The target is a DUF309 domain-containing protein from Geothermobacter hydrogeniphilus.

Target sequence: MRRYSDQPFPAYRHRLDRTPHPTRDPRGHSYGLPEPIPLSCSQRNWPGCEPYLYGVDLFNHGYFWEAHTAFEQVWLAEGRETVNGLFFQGLIQIAAGFLKLAGGEPDNARMLVELGIEKLPTEPEVFFGLQLSPFITRIRESLENEAIPPIIELQIENSF

Starting binder: SLYEEFKKIYDENKDNPKALFELASKYAEIKGDPKLYSYTLFSGPEKIASIAKKFVELLKEEEQ

The two are predicted to dock like this:
Amino acid sequence: MRRYSDQPFPAYRHRLDRTPHPTRDPRGHSYGLPEPIPLSCSQRNWPGCEPYLYGVDLFNHGYFWEAHTAFEQVWLAEGRETVNGLFFQGLIQIAAGFLKLAGGEPDNARMLVELGIEKLPTEPEVFFGLQLSPFITRIRESLENEAIPPIIELQIENSF
Amino acid sequence: SLYEEFKKIYDENKDNPKALFELASKYAEIKGDPKLYSYTLFSGPEKIASIAKKFVELLKEEEQ
Repeated sequence: MRRYSDQPFPAYRHRLDRTPHPTRDPRGHSYGLPEPIPLSCSQRNWPGCEPYLYGVDLFNHGYFWEAHTAFEQVWLAEGRETVNGLFFQGLIQIAAGFLKLAGGEPDNARMLVELGIEKLPTEPEVFFGLQLSPFITRIRESLENEAIPPIIELQIENSF
Repeated sequence: SLYEEFKKIYDENKDNPKALFELASKYAEIKGDPKLYSYTLFSGPEKIASIAKKFVELLKEEEQ
């Protein structure tokens, strides 16, 4: 799977109630690290937006809890009612849904993923390098078939 | 008031986990607390109704 960020992955994928909490437990993989600073990303500068790129890498490798924290860093900077803020909130809810799926909660996973999909824009077709329709199709397939992993694929070369 | 808006939504949606998730998430967003948002986000449908109810009760206490 292509990586978009050079940051190393955390020591483990957090699973609710099954691994140490990453930041609150002294054994957690991010305990004692500085709190991330919110960072705004735009349609023009997103290829340099580290929390977005790292969040995508985390999502694509099954670090769903960790992906939500990376996307949250952008979401907090963009504002909750902007088109960009809703996009990142949607990604956060989709990541949370797949975390629930990994925990054996398929009905909760389905609900969260659909809530997240509702927050994604319908236009343009490519948003933050993501082709929205194929992504939504893939995500829905992944909910129903463990052999189809959820994947965010970014189009890096289409920047203006 | 905010309490009256939230109470109305809660009362109308007691058996609707999707609506209750959105209500609780909106409360956390208004409070501006990422930890509260994460707590709400990762709660299951069996817990979301009690979480939403508690948030409505907190809004009532704030107005008193």

All structures here are computed, and each mutation's effect is inferred from how a prediction model rates the interface rather than measured.

## Lys26Glu

What does reversing a charge in the binder's second helix with Lys26Glu do? It is predicted to strengthen binding over the starting design. Lys26 has no lasting contact with the target, whereas Glu26 forms a salt bridge with target Arg80. Placing an acid beside this positive loop residue probably explains the gain. This variant becomes the reference, the design against which new variants are judged.

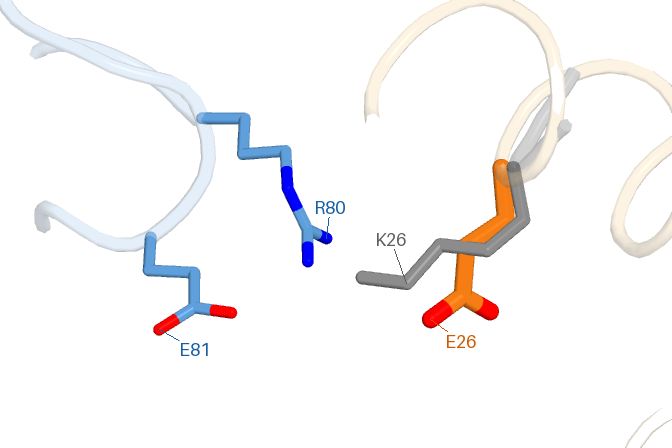
Lys26Glu with target Arg80 and Glu81, showing the old side chain in gray, the new one in orange and target residues in blue. Only one of the repeated predictions is pictured each time, with dashes for its possible hydrogen bonds; the description keeps to bonds found in a majority of the models.

## Phe55His

How does Phe55His, in the binder's fourth helix, fare? It scores above the reference and is kept. Neither ring makes steady contact with the target, but binder Ser38 gains a hydrogen bond to target Glu72. The benefit of the more polar ring may therefore be indirect.

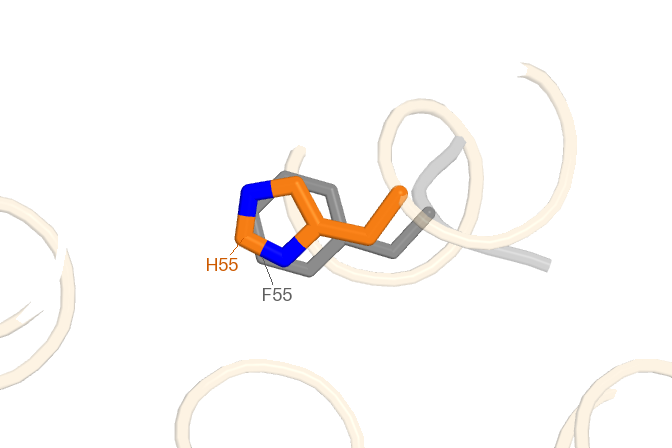
Phe55His, with no target residue close enough to draw.

## Ala49Pro

What follows from Ala49Pro, also in the fourth helix? Predicted binding is essentially unchanged, so the reference stays. Neither residue engages the target. Proline restricts the backbone, and binder Ser43 gains a backbone hydrogen bond with target Lys100, but no clear advantage follows.

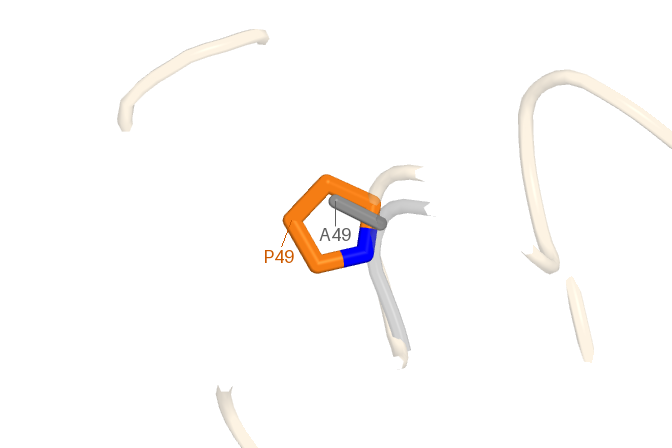
Ala49Pro, with no target residue nearby.

## Ile48Leu

Does Ile48Leu, which moves a side-chain branch in the fourth helix, matter? The variant scores about level with the reference and is not kept. Both isomers lack steady target contacts. Binder Phe21 newly rests against target Gln93, to no evident benefit.

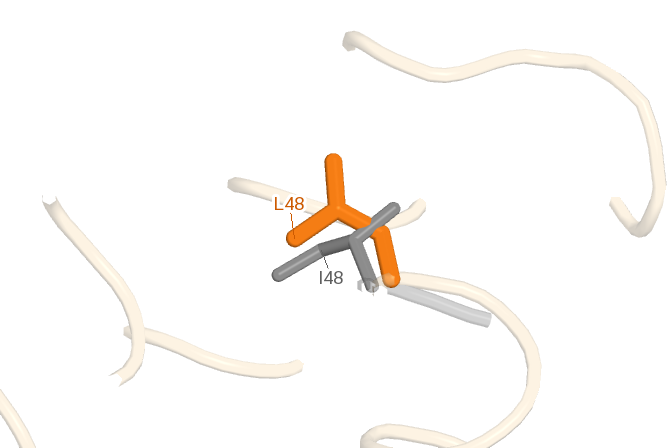
Ile48Leu, with no target residue in drawing range.

## Thr40Val

What happens with Thr40Val in the binder's third helix? The predicted effect is positive, and this variant becomes the reference. Neither residue has a stable target contact, so the contacts do not explain the gain. Replacing a hydroxyl with a methyl might improve the binder's own packing.

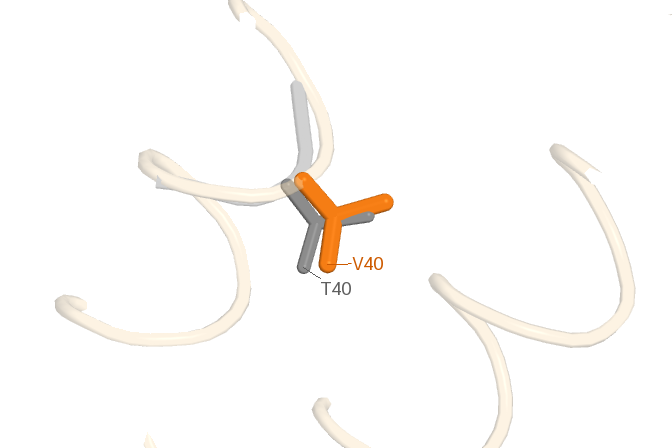
Thr40Val, with no target residue close by.

## Ile48Leu with Val40

How does Ile48Leu fare now that the binder carries Val40? It scores far below the reference and is discarded. Position 48 still makes no steady target contact, leaving the drop unexplained at the interface. Since this mutation is neutral alongside Thr40, the two positions may interact within the binder.

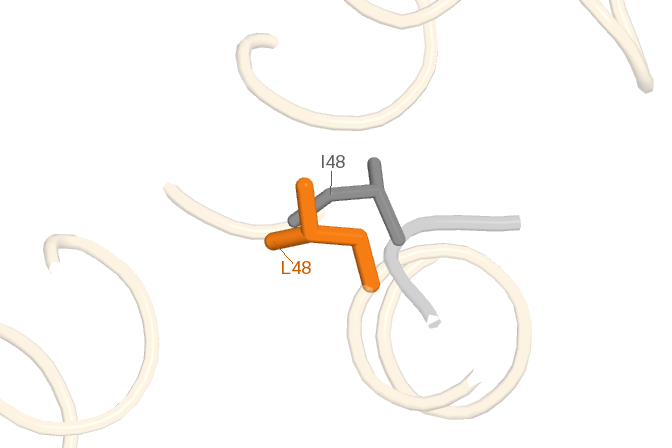
Ile48Leu, again with no target residue near enough to show.

## Leu41Ile

What is the effect of Leu41Ile in the third helix? It is predicted to weaken binding greatly and is dropped. Binder Leu41 lies against target Gln93 and Ala96, while Ile41 retains only Ala96. Isoleucine branches closer to the backbone, which probably fits this spot poorly despite its similar hydrophobicity.

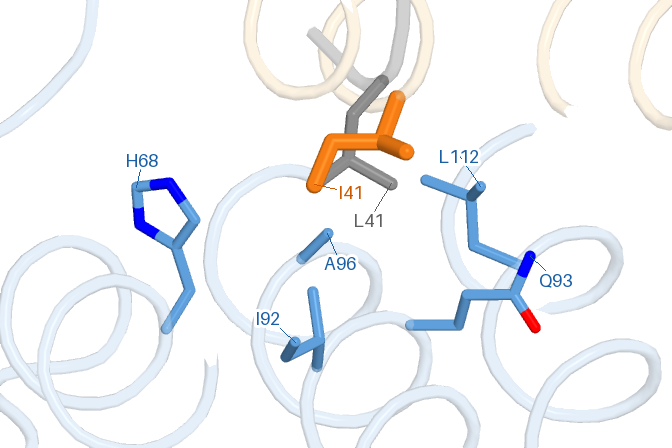
Leu41Ile with target His68, Ile92, Gln93, Ala96 and Leu112.

## Pro17Met + Phe42Tyr

How does Pro17Met + Phe42Tyr, spanning the second and third helices, compare? The predicted effect is strongly negative, and the reference stands.

Binder residue 17 only grazes target Met111, before and after. Like Phe42, Tyr42 nestles among target Leu16, Trp65, His68, Ala96 and Leu99 and makes a backbone hydrogen bond with Lys100. It adds a hydrogen bond to His68. However, binder Ser38 loses its bonds to target His68 and Glu72, and binder Leu41 leaves target Gln93. This variant alone cannot separate the mutations' effects.

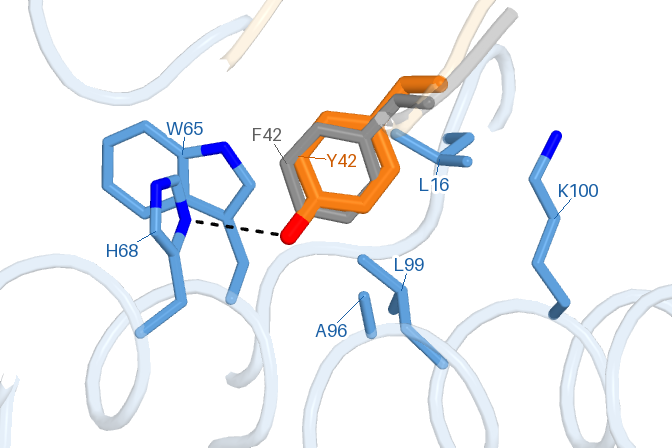
Phe42Tyr with target Leu16, Trp65, His68, Ala96, Leu99 and Lys100.

## Phe42Gln

What does Phe42Gln do in the third helix? The variant scores far below the reference and is set aside. The model cannot place the binder reliably, so no new contacts can be read. A polar amide is probably a poor occupant for the largely hydrophobic pocket that holds Phe42.

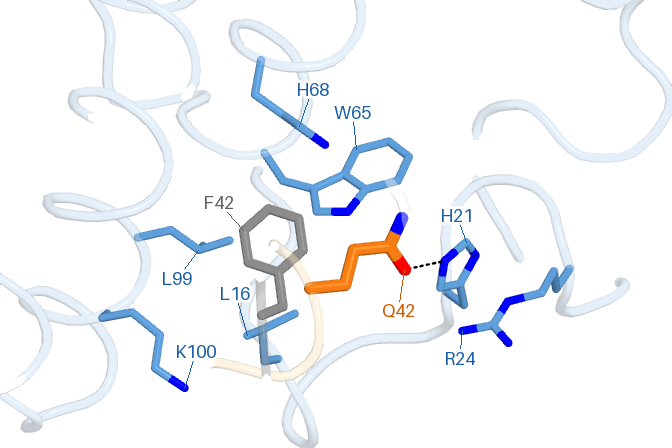
Phe42Gln with target Leu16, His21, Arg24, Trp65, His68, Leu99 and Lys100.

## Phe42Tyr

And Phe42Tyr by itself? The predicted effect is negligible, so Phe42 stays. Tyr42 preserves the pocket contacts, also leans on target Lys100 and hydrogen bonds to target His68. Binder Leu41 gains contact with His68, and Glu26 recovers its salt bridge to target Arg80, which has lapsed in the reference.

Against that, binder Ser38 loses its bonds to target His68 and Glu72, and binder Pro34 leaves target Leu76. Gains and losses appear to cancel. The earlier pair's drop thus points to Pro17Met, at least alongside Tyr42.

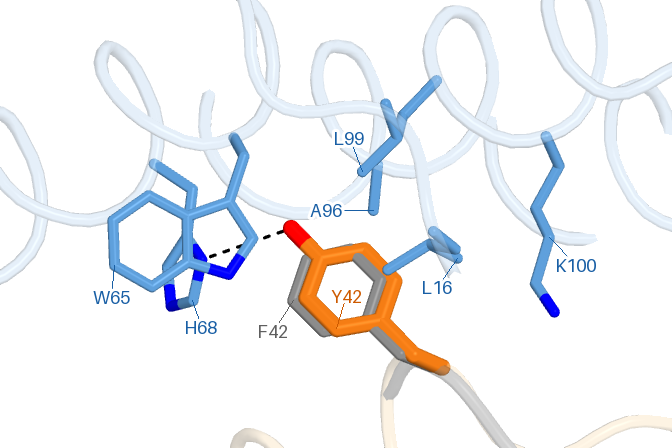
Phe42Tyr with target Leu16, Trp65, His68, Ala96, Leu99 and Lys100.

## Phe21Met + Pro34Ser

What comes of Phe21Met + Pro34Ser, in the second and third helices? The pair scores roughly the same as the reference and is not adopted. Binder Phe21 covers target Met111, Leu112 and Leu115, and the flexible but still hydrophobic Met21 keeps all but Leu112. Binder Ser34 touches target Leu76 as Pro34 does.

Binder Glu22 gains a hydrogen bond to target Gln93 and no longer sits near the like-charged target Glu118. These shifts may offset the lost packing.

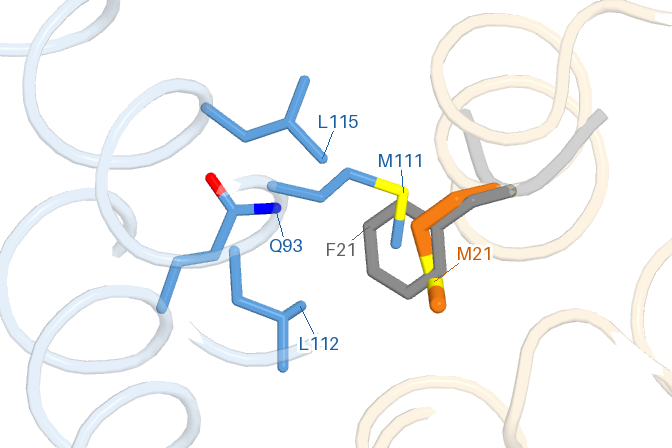
Phe21Met with target Gln93, Met111, Leu112 and Leu115.

## Phe42Ile

How does Phe42Ile compare? It is predicted to weaken binding sharply and is not kept. Ile42 retains target Leu16 and the backbone bond with Lys100, but loses Trp65, His68, Ala96 and Leu99. Its early branch seemingly keeps it from reaching into the pocket, so hydrophobicity alone appears insufficient.

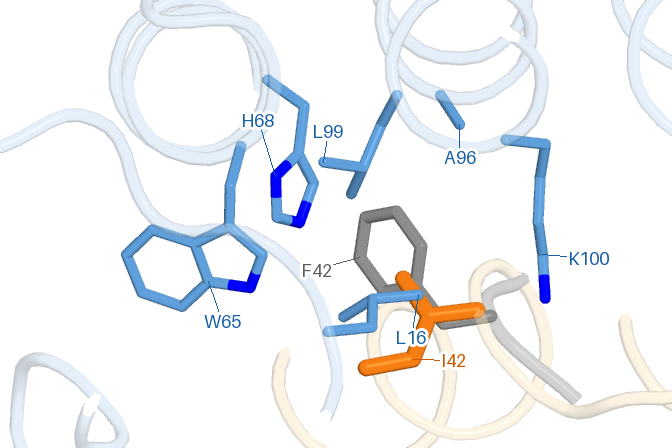
Phe42Ile with target Leu16, Trp65, His68, Ala96, Leu99 and Lys100.

## Leu41Gln

What about Leu41Gln in the third helix? The predicted effect is large and negative, so Leu41 remains. Where leucine fits against target Gln93 and Ala96, glutamine yields no trustworthy binding arrangement. Together with the isoleucine result, this suggests that both shape and nonpolar character matter here.

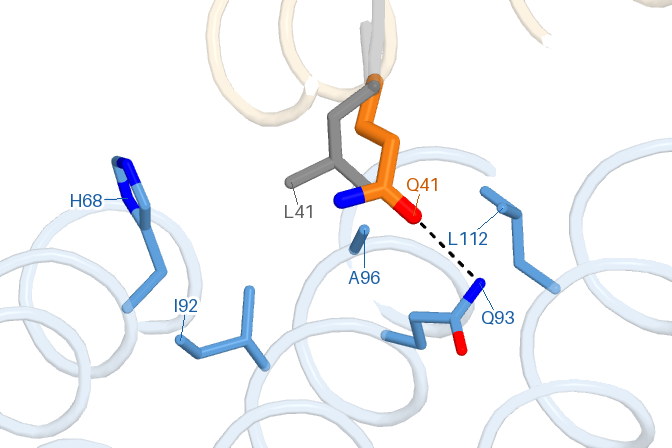
Leu41Gln with target His68, Ile92, Gln93, Ala96 and Leu112.

## Phe42Leu + Ala49Pro

What does Phe42Leu + Ala49Pro do? The pair scores above the reference and replaces it. Binder Leu42 gives up target Trp65 and His68 but keeps Leu16, Ala96, Leu99 and the backbone bond with Lys100. Leucine branches farther out than isoleucine, which may let it reach Ala96 and Leu99.

Pro49 stays clear of the target, and binder Ser43 again gains a backbone bond with target Lys100. Ala49Pro is neutral on an earlier reference, but Phe42Leu is untested alone, so the credit belongs to the pair.

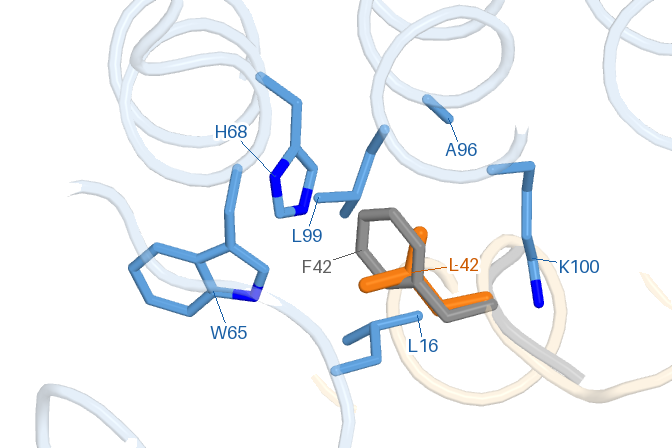
Phe42Leu with target Leu16, Trp65, His68, Ala96, Leu99 and Lys100.

## Phe21His + Lys35Val

How does Phe21His + Lys35Val, in the second and third helices, fare? It scores far below the reference and is discarded. The binder's placement becomes uncertain. Histidine brings polarity to the position facing target Met111, Leu112 and Leu115, while valine cannot form binder Lys35's salt bridge with target Glu35. Either change, or both, could be responsible.

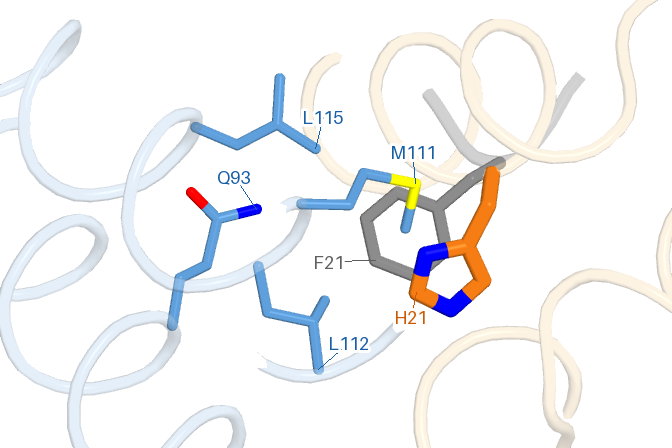
Phe21His, laid onto the earlier design's pose, with target Gln93, Met111, Leu112 and Leu115.

## Tyr37Phe

What is the effect of Tyr37Phe in the third helix? Predicted binding weakens greatly, so Tyr37 stays. This binder residue packs against target Trp75 and hydrogen bonds to target Gln89. Phenylalanine keeps the ring but lacks the hydroxyl, and the model finds no dependable pose for the variant. The hydrogen bond probably helps anchor the binder.

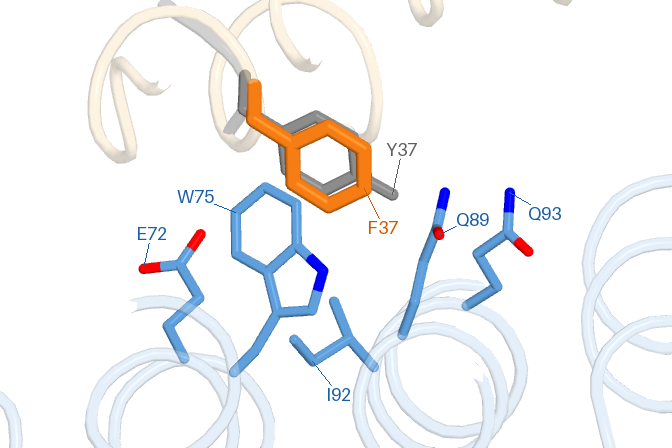
Tyr37Phe with target Glu72, Trp75, Gln89, Ile92 and Gln93.

## Leu41Gln with Leu42

How does Leu41Gln fare in a binder carrying Leu42 and Pro49? It again scores far below the reference and is dropped. No reliable placement emerges to replace Leu41's packing against target Gln93 and Ala96. The preference for leucine over glutamine holds with either neighbor at position 42.

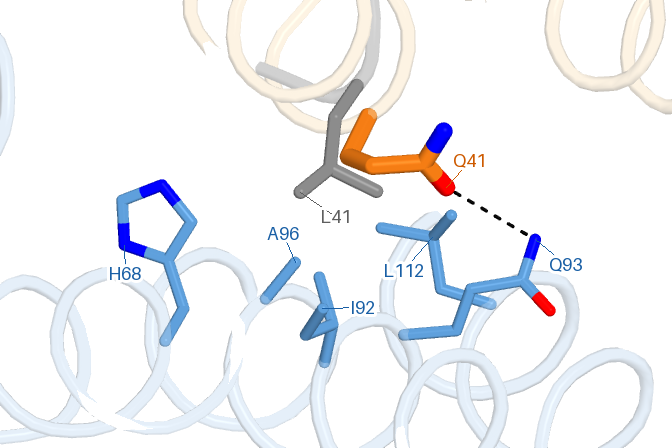
Leu41Gln with target His68, Ile92, Gln93, Ala96 and Leu112.

## Glu29Asn

What follows from Glu29Asn in the second helix? The predicted effect is negative, and the reference is retained. Binder Glu29 rests on target Trp75, forms a salt bridge with Arg80 and hydrogen bonds to Gln89. The shorter, neutral Asn29 touches Trp75 and Arg80 but makes neither bond. That loss apparently outweighs any relief from binder Glu22 no longer lying near target Glu118.

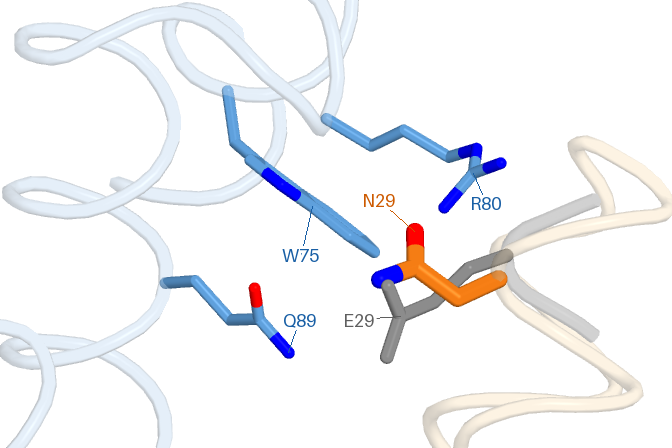
Glu29Asn with target Trp75, Arg80 and Gln89.

## What the predictions favor

The best design carries Lys26Glu + Thr40Val + Phe42Leu + Ala49Pro + Phe55His. It scores far above the starting binder, and its interface is predicted with confidence.

Final binder: SLYEEFKKIYDENKDNPKALFELASEYAEIKGDPKLYSYVLLSGPEKIPSIAKKHVELLKEEEQ

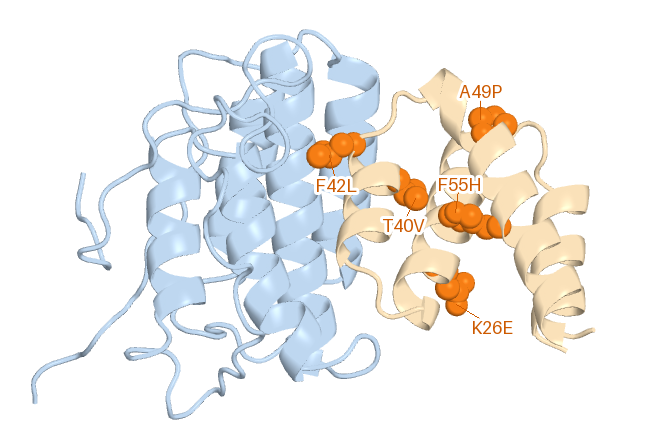
The final complex, with the target in pale blue, the binder in pale orange and side chains that differ from the start as orange spheres.

The predictions favor nonpolar side chains of suitable shape along the binder's third helix. Leu41 fits against target Gln93 and Ala96. Position 42, facing target Leu16, Ala96 and Leu99, accepts phenylalanine or tyrosine and does best as leucine paired with Pro49. In the second helix, Phe21 covers target Met111, Leu112 and Leu115, and methionine is tolerated there alongside Ser34.

Around this packing, the predictions favor Tyr37's hydroxyl for target Gln89 and Glu29's carboxylate for target Arg80 and Gln89. Glu26 also helps, though its salt bridge does not persist in the final model. Binder Lys18 and Lys35 pair with target Glu118 and Glu35, respectively, and binder Ser38 bonds to target His68 and Glu72, but none of these is tested alone. Val40 and His55 help without steady target contacts.

The changes to avoid, by these predictions, are isoleucine or glutamine at binder positions 41 and 42, phenylalanine at 37, asparagine at 29, Leu48 alongside Val40, and the pairs Pro17Met + Phe42Tyr and Phe21His + Lys35Val.